Researcher: The target is a peptide ABC transporter substrate-binding protein from Cyanophyceae, possibly one domain of it: MTTSFLANAFQTPTPSVSSSTPAEITSSREPVRVVIFGSKTGVNSTILTLYKLGFAQVNEWSPLLPSSNPGEFMSILVRYILRT

The starting nanobody, numbered sequentially along its chain: EVQLQASGGGFVQPGGSLRLSCAASGYTYSLRNVGWFRQAPGKEREFVSAIIDFGGVSTYYADSVKGRFTISRDNSKNTVYLQMNSLRAEDTATYYCAPALPQGDVFSADGYDYWGQGTQVTVSS

The predicted pose of the binder on its target:
Amino acid sequence: MTTSFLANAFQTPTPSVSSSTPAEITSSREPVRVVIFGSKTGVNSTILTLYKLGFAQVNEWSPLLPSSNPGEFMSILVRYILRT
Amino acid sequence: EVQLQASGGGFVQPGGSLRLSCAASGYTYSLRNVGWFRQAPGKEREFVSAIIDFGGVSTYYADSVKGRFTISRDNSKNTVYLQMNSLRAEDTATYYCAPALPQGDVFSADGYDYWGQGTQVTVSS
């Protein structure tokens, strides 16, 4: 029995709509990366806390990736902000 | 329901090469975060390689395949490839690809779901 969960399938839909958020299209935007470092449990718990506070959806974060410190993991969120 | 389908397997001599393909069956998604795993009979699925695109592209390889296998993505075809060079008998397995789950460990099969059918790779002299 296959699961009906499609988390990765909804991350980057094909751009075919007449509008994404207008602010995401401007050439004056730059990326900012938010990175959480910690244990697997600590990173995931923080993501859930940030979701409850309204900061980001859980599926906006990367899979758990190794950091440069042995035994430490990270997850990344990318936000686009306006340049001055 | 969407599953990633691996294809391109076959029989090859030691030292040979194969290129596997991974595509979503019957559904249009952007394949950004994909892992390759393999499973020999009687063994657990083991990590082979992953490609992760979050503000930049990162690639990961199991030590046993590093330097021999290359993972890549063709966005125009929405397909992830695994180029396998210098194949060895121990590379014989069914190869699977799957999307990485949010918050899932990139090296663990538990960090992936929507497994489709695998493709058989057999390396024999």
């Amino acid at each position: 029995m296959t699961t009906s969960f499609l988390a990765n399938a909804f991350q980057t839909p094909t751009p075919s709509v007449s509008s994404s958020t207008p602010a995401e299209i401007t050439s004056s935007r730059e990326p900012v990366r938010v990175v959480i470092f910690g244990s697997k449990t600590g990173v995931n718990s923080t993501i859930l806390t940030l979701y409850k506070l309204g900061f980001a959806q859980v599926n906006e974060w990367s899979p758990l990736l190794p950091s440069s410190n042995p035994g430490e993991f990270m997850s990344i969120l990318v936000r686009y902000i306006l340049r001055t | 329901e969407v599953q990633l389908q691996a294809s391109g397997g076959g029989f090859v001599q030691p030292g040979g090469s194969l290129r596997l393909s991974c595509a979503a069956s019957g559904y249009t998604y952007s394949l950004r975060n994909v892992g390759w795993f393999r499973q020999a009979p009687g063994k657990e699925r083991e990590f082979v390689s992953a490609i992760i695109d979050f503000g930049g592209v990162s690639t990961y390889y199991a030590d046993s395949v590093k330097g021999r296998f290359t993972i890549s993505r063709d966005n125009s075809k929405n397909t992830v490839y695994l180029q396998m060079n210098s194949l060895r008998a121990e590379d014989t397995a069914t190869y699977y690809c799957a999307p990485a789950l949010p918050q899932g460990d990139v090296f663990s099969a538990d960090g992936y779901d929507y497994w489709g059918q695998g493709t058989q790779v057999t390396v024999s002299s």

Modeller: All structures and effects on binding here are computed, not measured.

Researcher: True or false: relative to the starting nanobody, Ser108→Asp in CDR3 is predicted to favor binding.

Modeller: True, and this mutant becomes the baseline. Neither residue touches the target steadily. The pose shifts and binder Gln103 leaves target Ile47, but the contacts don't explain the gain.

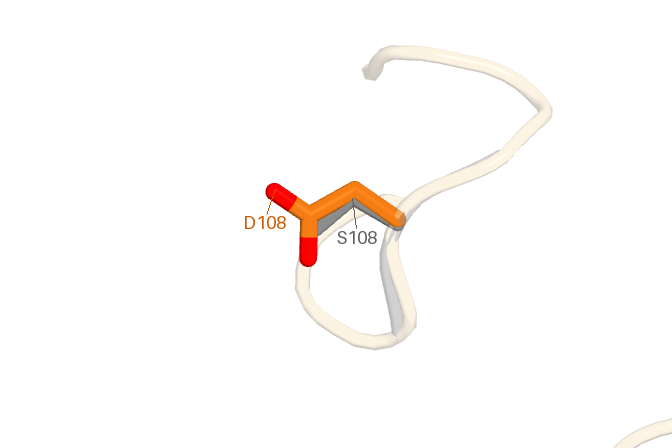
Ser108→Asp, with no target residue close enough to draw; close-ups show old side chains gray, new ones orange and target residues blue. Dashes in these pictures mark polar contacts in a single prediction; some don't hold up in repeat predictions, and the text doesn't count them.

Researcher: Is Gln103→Leu in CDR3 better, worse or the same?

Modeller: Predicted to be about the same. Both residues pack against target Asn44 and Val58, and hydrogen-bond to Asn44 through their backbone. Leucine loses glutamine's side-chain bond to the Asn44 backbone but reaches target Ile47, perhaps an even trade. Glutamine stays.

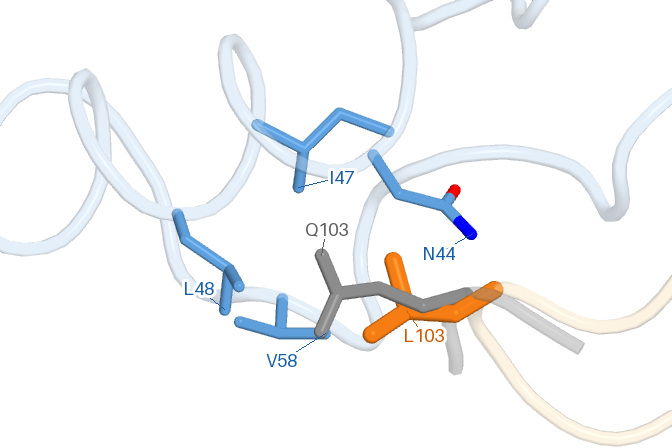
Gln103→Leu with target Asn44, Ile47, Leu48 and Val58.

Researcher: Assess whether Val106→Pro in CDR3 damages binding.

Modeller: It does; predicted binding suffers badly. Valine packs against target Leu65 and forms a backbone hydrogen bond with target Leu64. The mutant has no reliable pose. Proline lacks an amide hydrogen and restricts the backbone, so it probably disrupts that pairing.

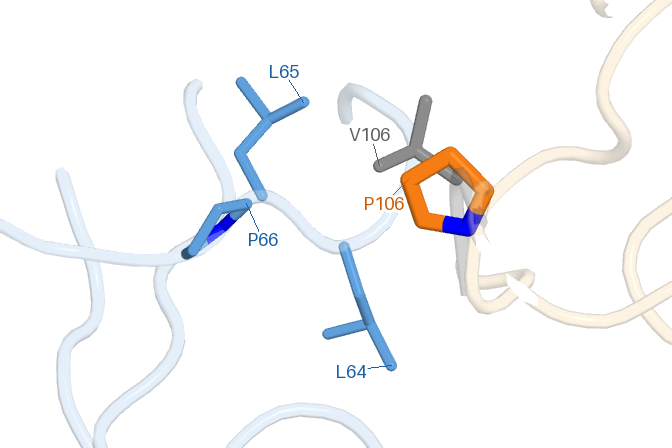
Val106→Pro with target Leu64, Leu65 and Pro66.

Researcher: What's Gln103→Phe likely to do to binding?

Modeller: Likely diminish it. Phenylalanine packs against target Asn44, Ile47 and Val58 and gains a backbone bond with Ser62, but both hydrogen bonds to Asn44 disappear. Since leucine keeps one and is tolerated, the ring may be too bulky to preserve that anchor.

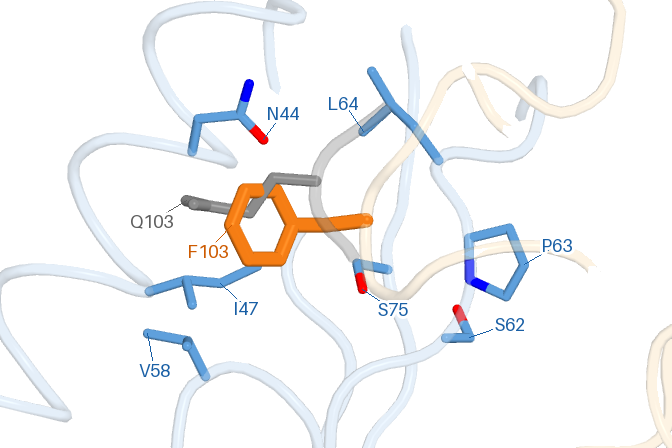
Gln103→Phe with target residues including Asn44, Ile47, Val58 and Ser62.

Researcher: Suppose someone swaps in Arg32→Gln in CDR1. Is that an upgrade?

Modeller: No, the prediction is more of a wash. Neither side chain holds a contact with the target, which may be why losing the charge matters little. Arginine stays.

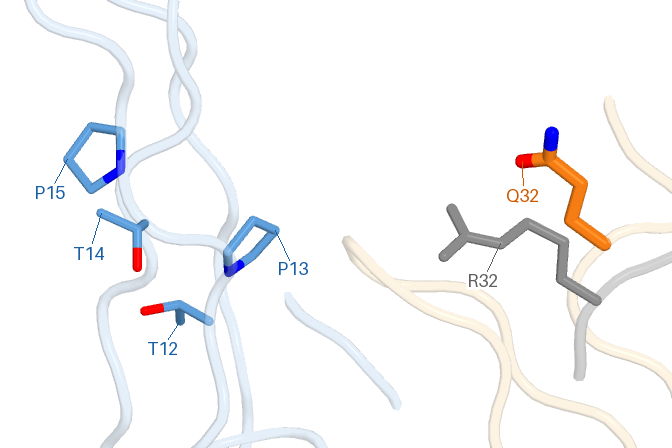
Arg32→Gln with target Thr12, Pro13, Thr14 and Pro15.

Researcher: Judge Pro102→Phe in CDR3: does binding drop?

Modeller: Yes, it is expected to drop. Proline rests against target Val58 and Asn59, whereas the mutant's placement is uncertain. Proline's compact, rigid ring may shape the loop in a way phenylalanine cannot.

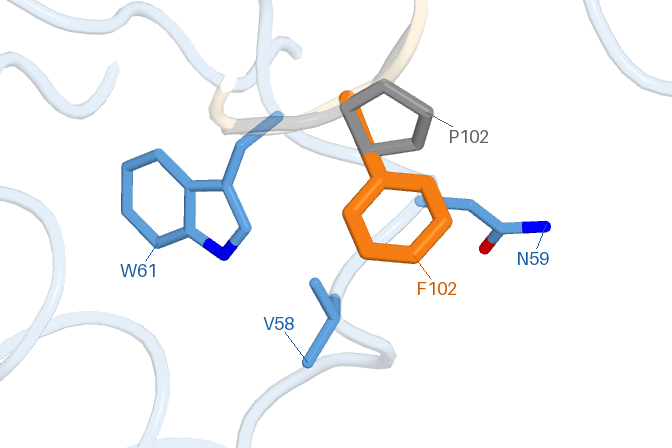
Pro102→Phe laid onto the earlier pose, with target Val58, Asn59 and Trp61.

Researcher: True or false: Gly55→Leu in CDR2 would favor binding.

Modeller: False; it is predicted to disfavor binding strongly. Glycine only grazes target Val78, and the mutant finds no dependable pose. Leucine may crowd the target strand or resist a backbone shape that glycine adopts easily.

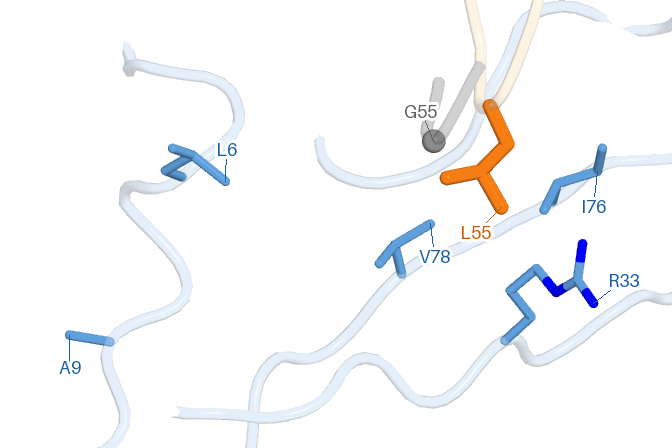
Gly55→Leu with target residues including Arg33, Ile76 and Val78.

Researcher: How does Leu101→Gln in CDR3 compare with the baseline?

Modeller: Better in the prediction, so it joins Asp108 in the new baseline. Both residues just brush target Pro63. A polar side chain may suit a spot so little covered by the target, but the contacts offer no clear explanation.

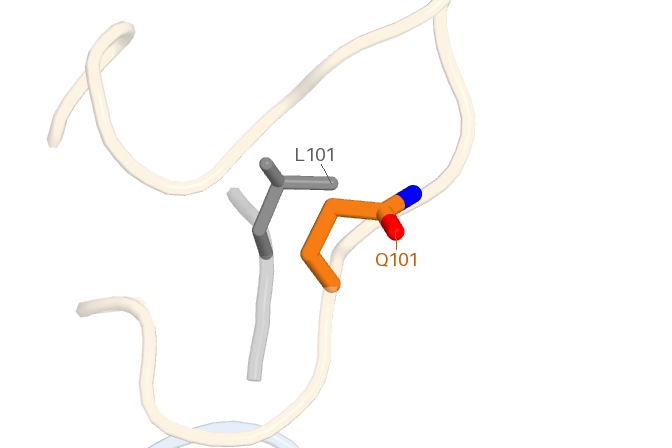
Leu101→Gln, with no target residue close enough to draw.

Researcher: Assess whether Gly55→Leu damages binding on this new baseline.

Modeller: It does; modelled binding again suffers heavily. Glycine lightly touches target Arg33 and Val78, while leucine packs against both in a shifted pose. Added contact need not mean better fit, and failure in both backgrounds suggests this turn needs glycine's smallness or flexibility.

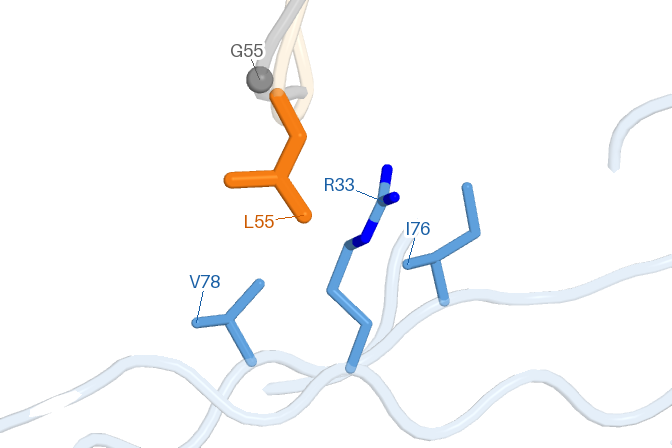
Gly55→Leu with target Arg33, Ile76 and Val78, the old binder laid onto the new pose.

Researcher: What's Phe107→Tyr in CDR3 likely to do?

Modeller: Likely next to nothing. Either ring lies against target Pro66, a common aromatic–proline pairing, and the hydroxyl adds no new contact. Phenylalanine stays.

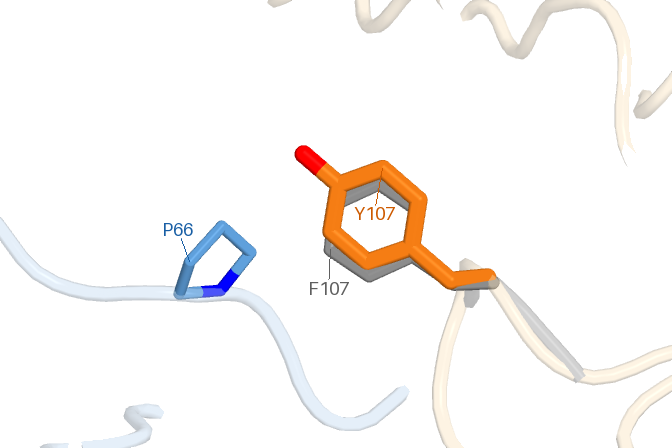
Phe107→Tyr with target Pro66, the old binder laid onto the new pose.

Researcher: Would swapping in Ala100→Gly in CDR3 be an upgrade?

Modeller: No, it is computed to be roughly a wash, so alanine stays. Glycine gives up alanine's contact with target Pro63, but binder Asn33 and Phe54 now pack there, possibly compensating. Binder Asp105 also stops packing against target Lys40.

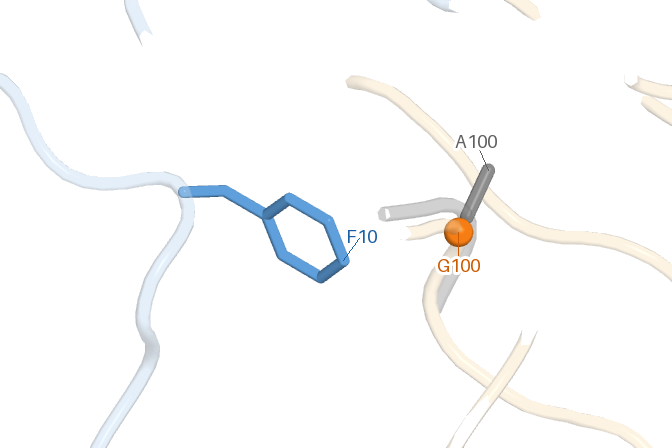
Ala100→Gly with target Phe10, the old binder laid onto the new pose.

Researcher: Judge Gly104→Pro in CDR3: does binding drop?

Modeller: Yes, predicted binding drops sharply. Gly104, like Val106, forms a backbone hydrogen bond with target Leu64, and again the proline mutant cannot be placed with confidence. That suggests this backbone pairing is central to the interface.

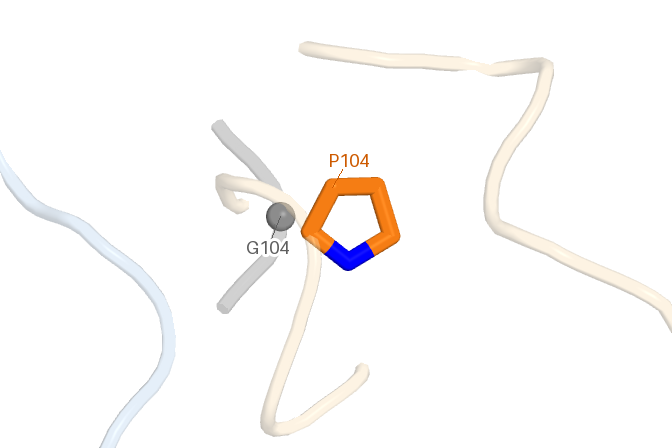
Gly104→Pro, with no target residue close enough to draw.

Researcher: True or false: Ala100→Ile would favor binding.

Modeller: False; the model strongly disfavors it. Isoleucine still touches target Pro63, but the pose shifts and binder Pro102 loses target Val58. With glycine tolerated here, the likely problem is too little room for a branched side chain.

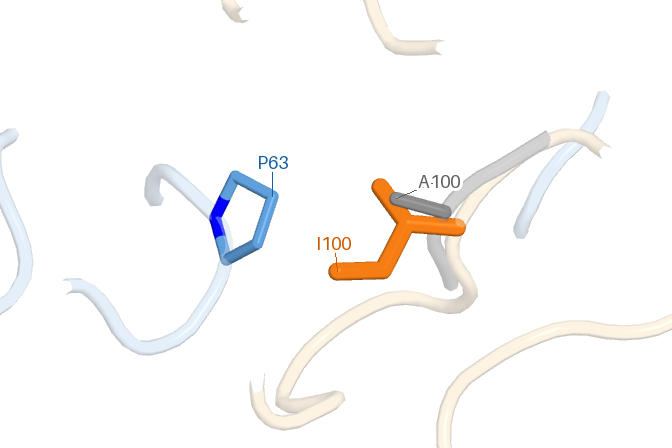
Ala100→Ile with target Pro63, the old binder laid onto the new pose.

Researcher: Is Ile52→Phe in CDR2 better, worse or the same?

Modeller: Far worse, by prediction. Both residues pack against target Pro63 and Leu65. Binder Phe54 gains Pro63, while binder Asp105 loses its packing on target Lys40. Those changes also accompany the harmless Ala100→Gly, so they don't explain the loss; the larger ring may simply fit poorly.

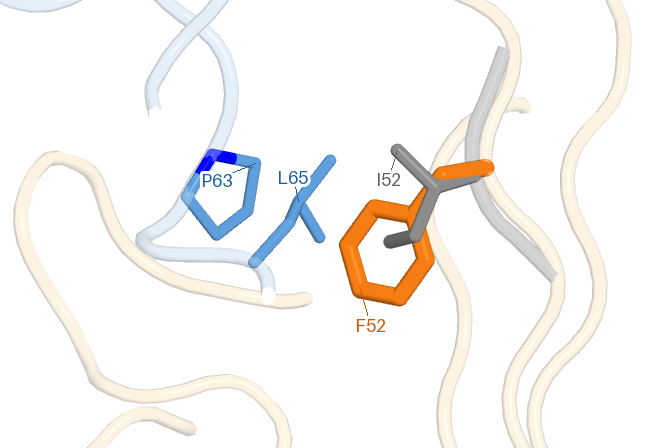
Ile52→Phe with target Pro63 and Leu65, the old binder laid onto the new pose.

Researcher: Assess whether Val57→Gly in CDR2 damages binding.

Modeller: It doesn't; expected binding is about stable. Neither residue has a lasting target contact, and binder Pro102 slips off target Val58 at no apparent cost. Valine stays.

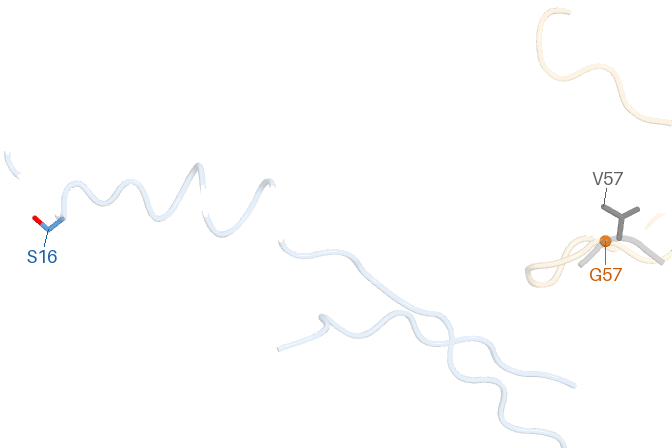
Val57→Gly with target Ser16.

Researcher: What's Phe54→Thr in CDR2 likely to do?

Modeller: Likely enhance binding, and the substitution is kept. Phenylalanine packs against target Trp61, Ser62 and Ile76; threonine retains only Ile76. However, binder Asn33 now meets target Pro63, and binder Gln103 gains a hydrogen bond to target Asn44. The smaller residue may let the other loops settle more snugly.

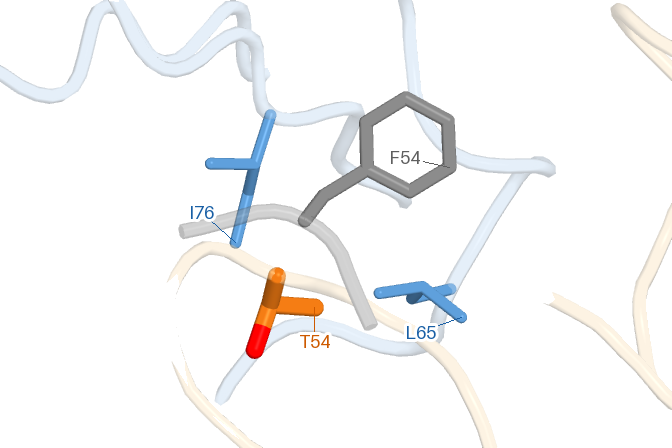
Phe54→Thr with target Leu65 and Ile76, the old binder laid onto the new pose.

Researcher: Which design comes out best overall?

Modeller: The one combining Ser108→Asp, Leu101→Gln and Phe54→Thr. It is predicted to bind far better than the start, though confidence in its interface is moderate: EVQLQASGGGFVQPGGSLRLSCAASGYTYSLRNVGWFRQAPGKEREFVSAIIDTGGVSTYYADSVKGRFTISRDNSKNTVYLQMNSLRAEDTATYYCAPAQPQGDVFDADGYDYWGQGTQVTVSS

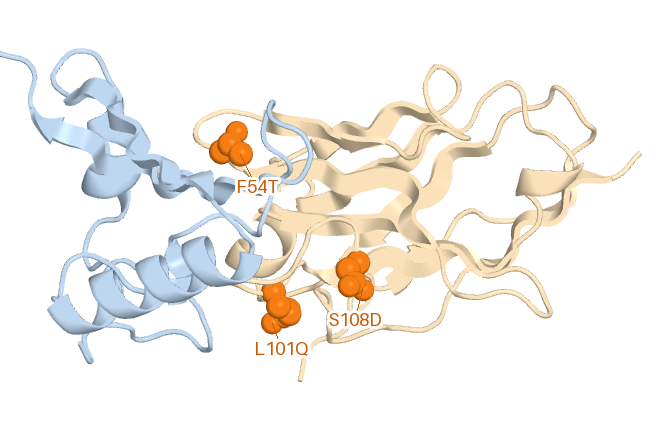
The final complex, target pale blue and binder pale orange, with side chains that differ from the start as orange spheres.

Researcher: What does this target want from a binder?

Modeller: The predictions favor a close fit around the target's Pro63–Pro66 loop. Binder Gly104 and Val106 pair their backbones with Leu64, so avoid proline at either position. Pro63 is covered by binder Asn33, Ile52 and Ala100, Leu65 by Ile52, Tyr60 and Val106, and Pro66 by Tyr60 and an aromatic residue at 107.

Along the target's helices, the favored binder has Pro102 against Asn59, glutamine or leucine at 103 hydrogen-bonding to Asn44, and Asp105 forming a salt bridge with Lys40, though that bridge is untested by substitution.

Elsewhere on the binder, the predictions prefer threonine at 54, glycine at 55, a small residue at 100, and polar Gln101 and Asp108 at the margins. Avoid extra bulk at 52, 55, 100, 102 and 103: it lowers predicted binding even where it adds contacts.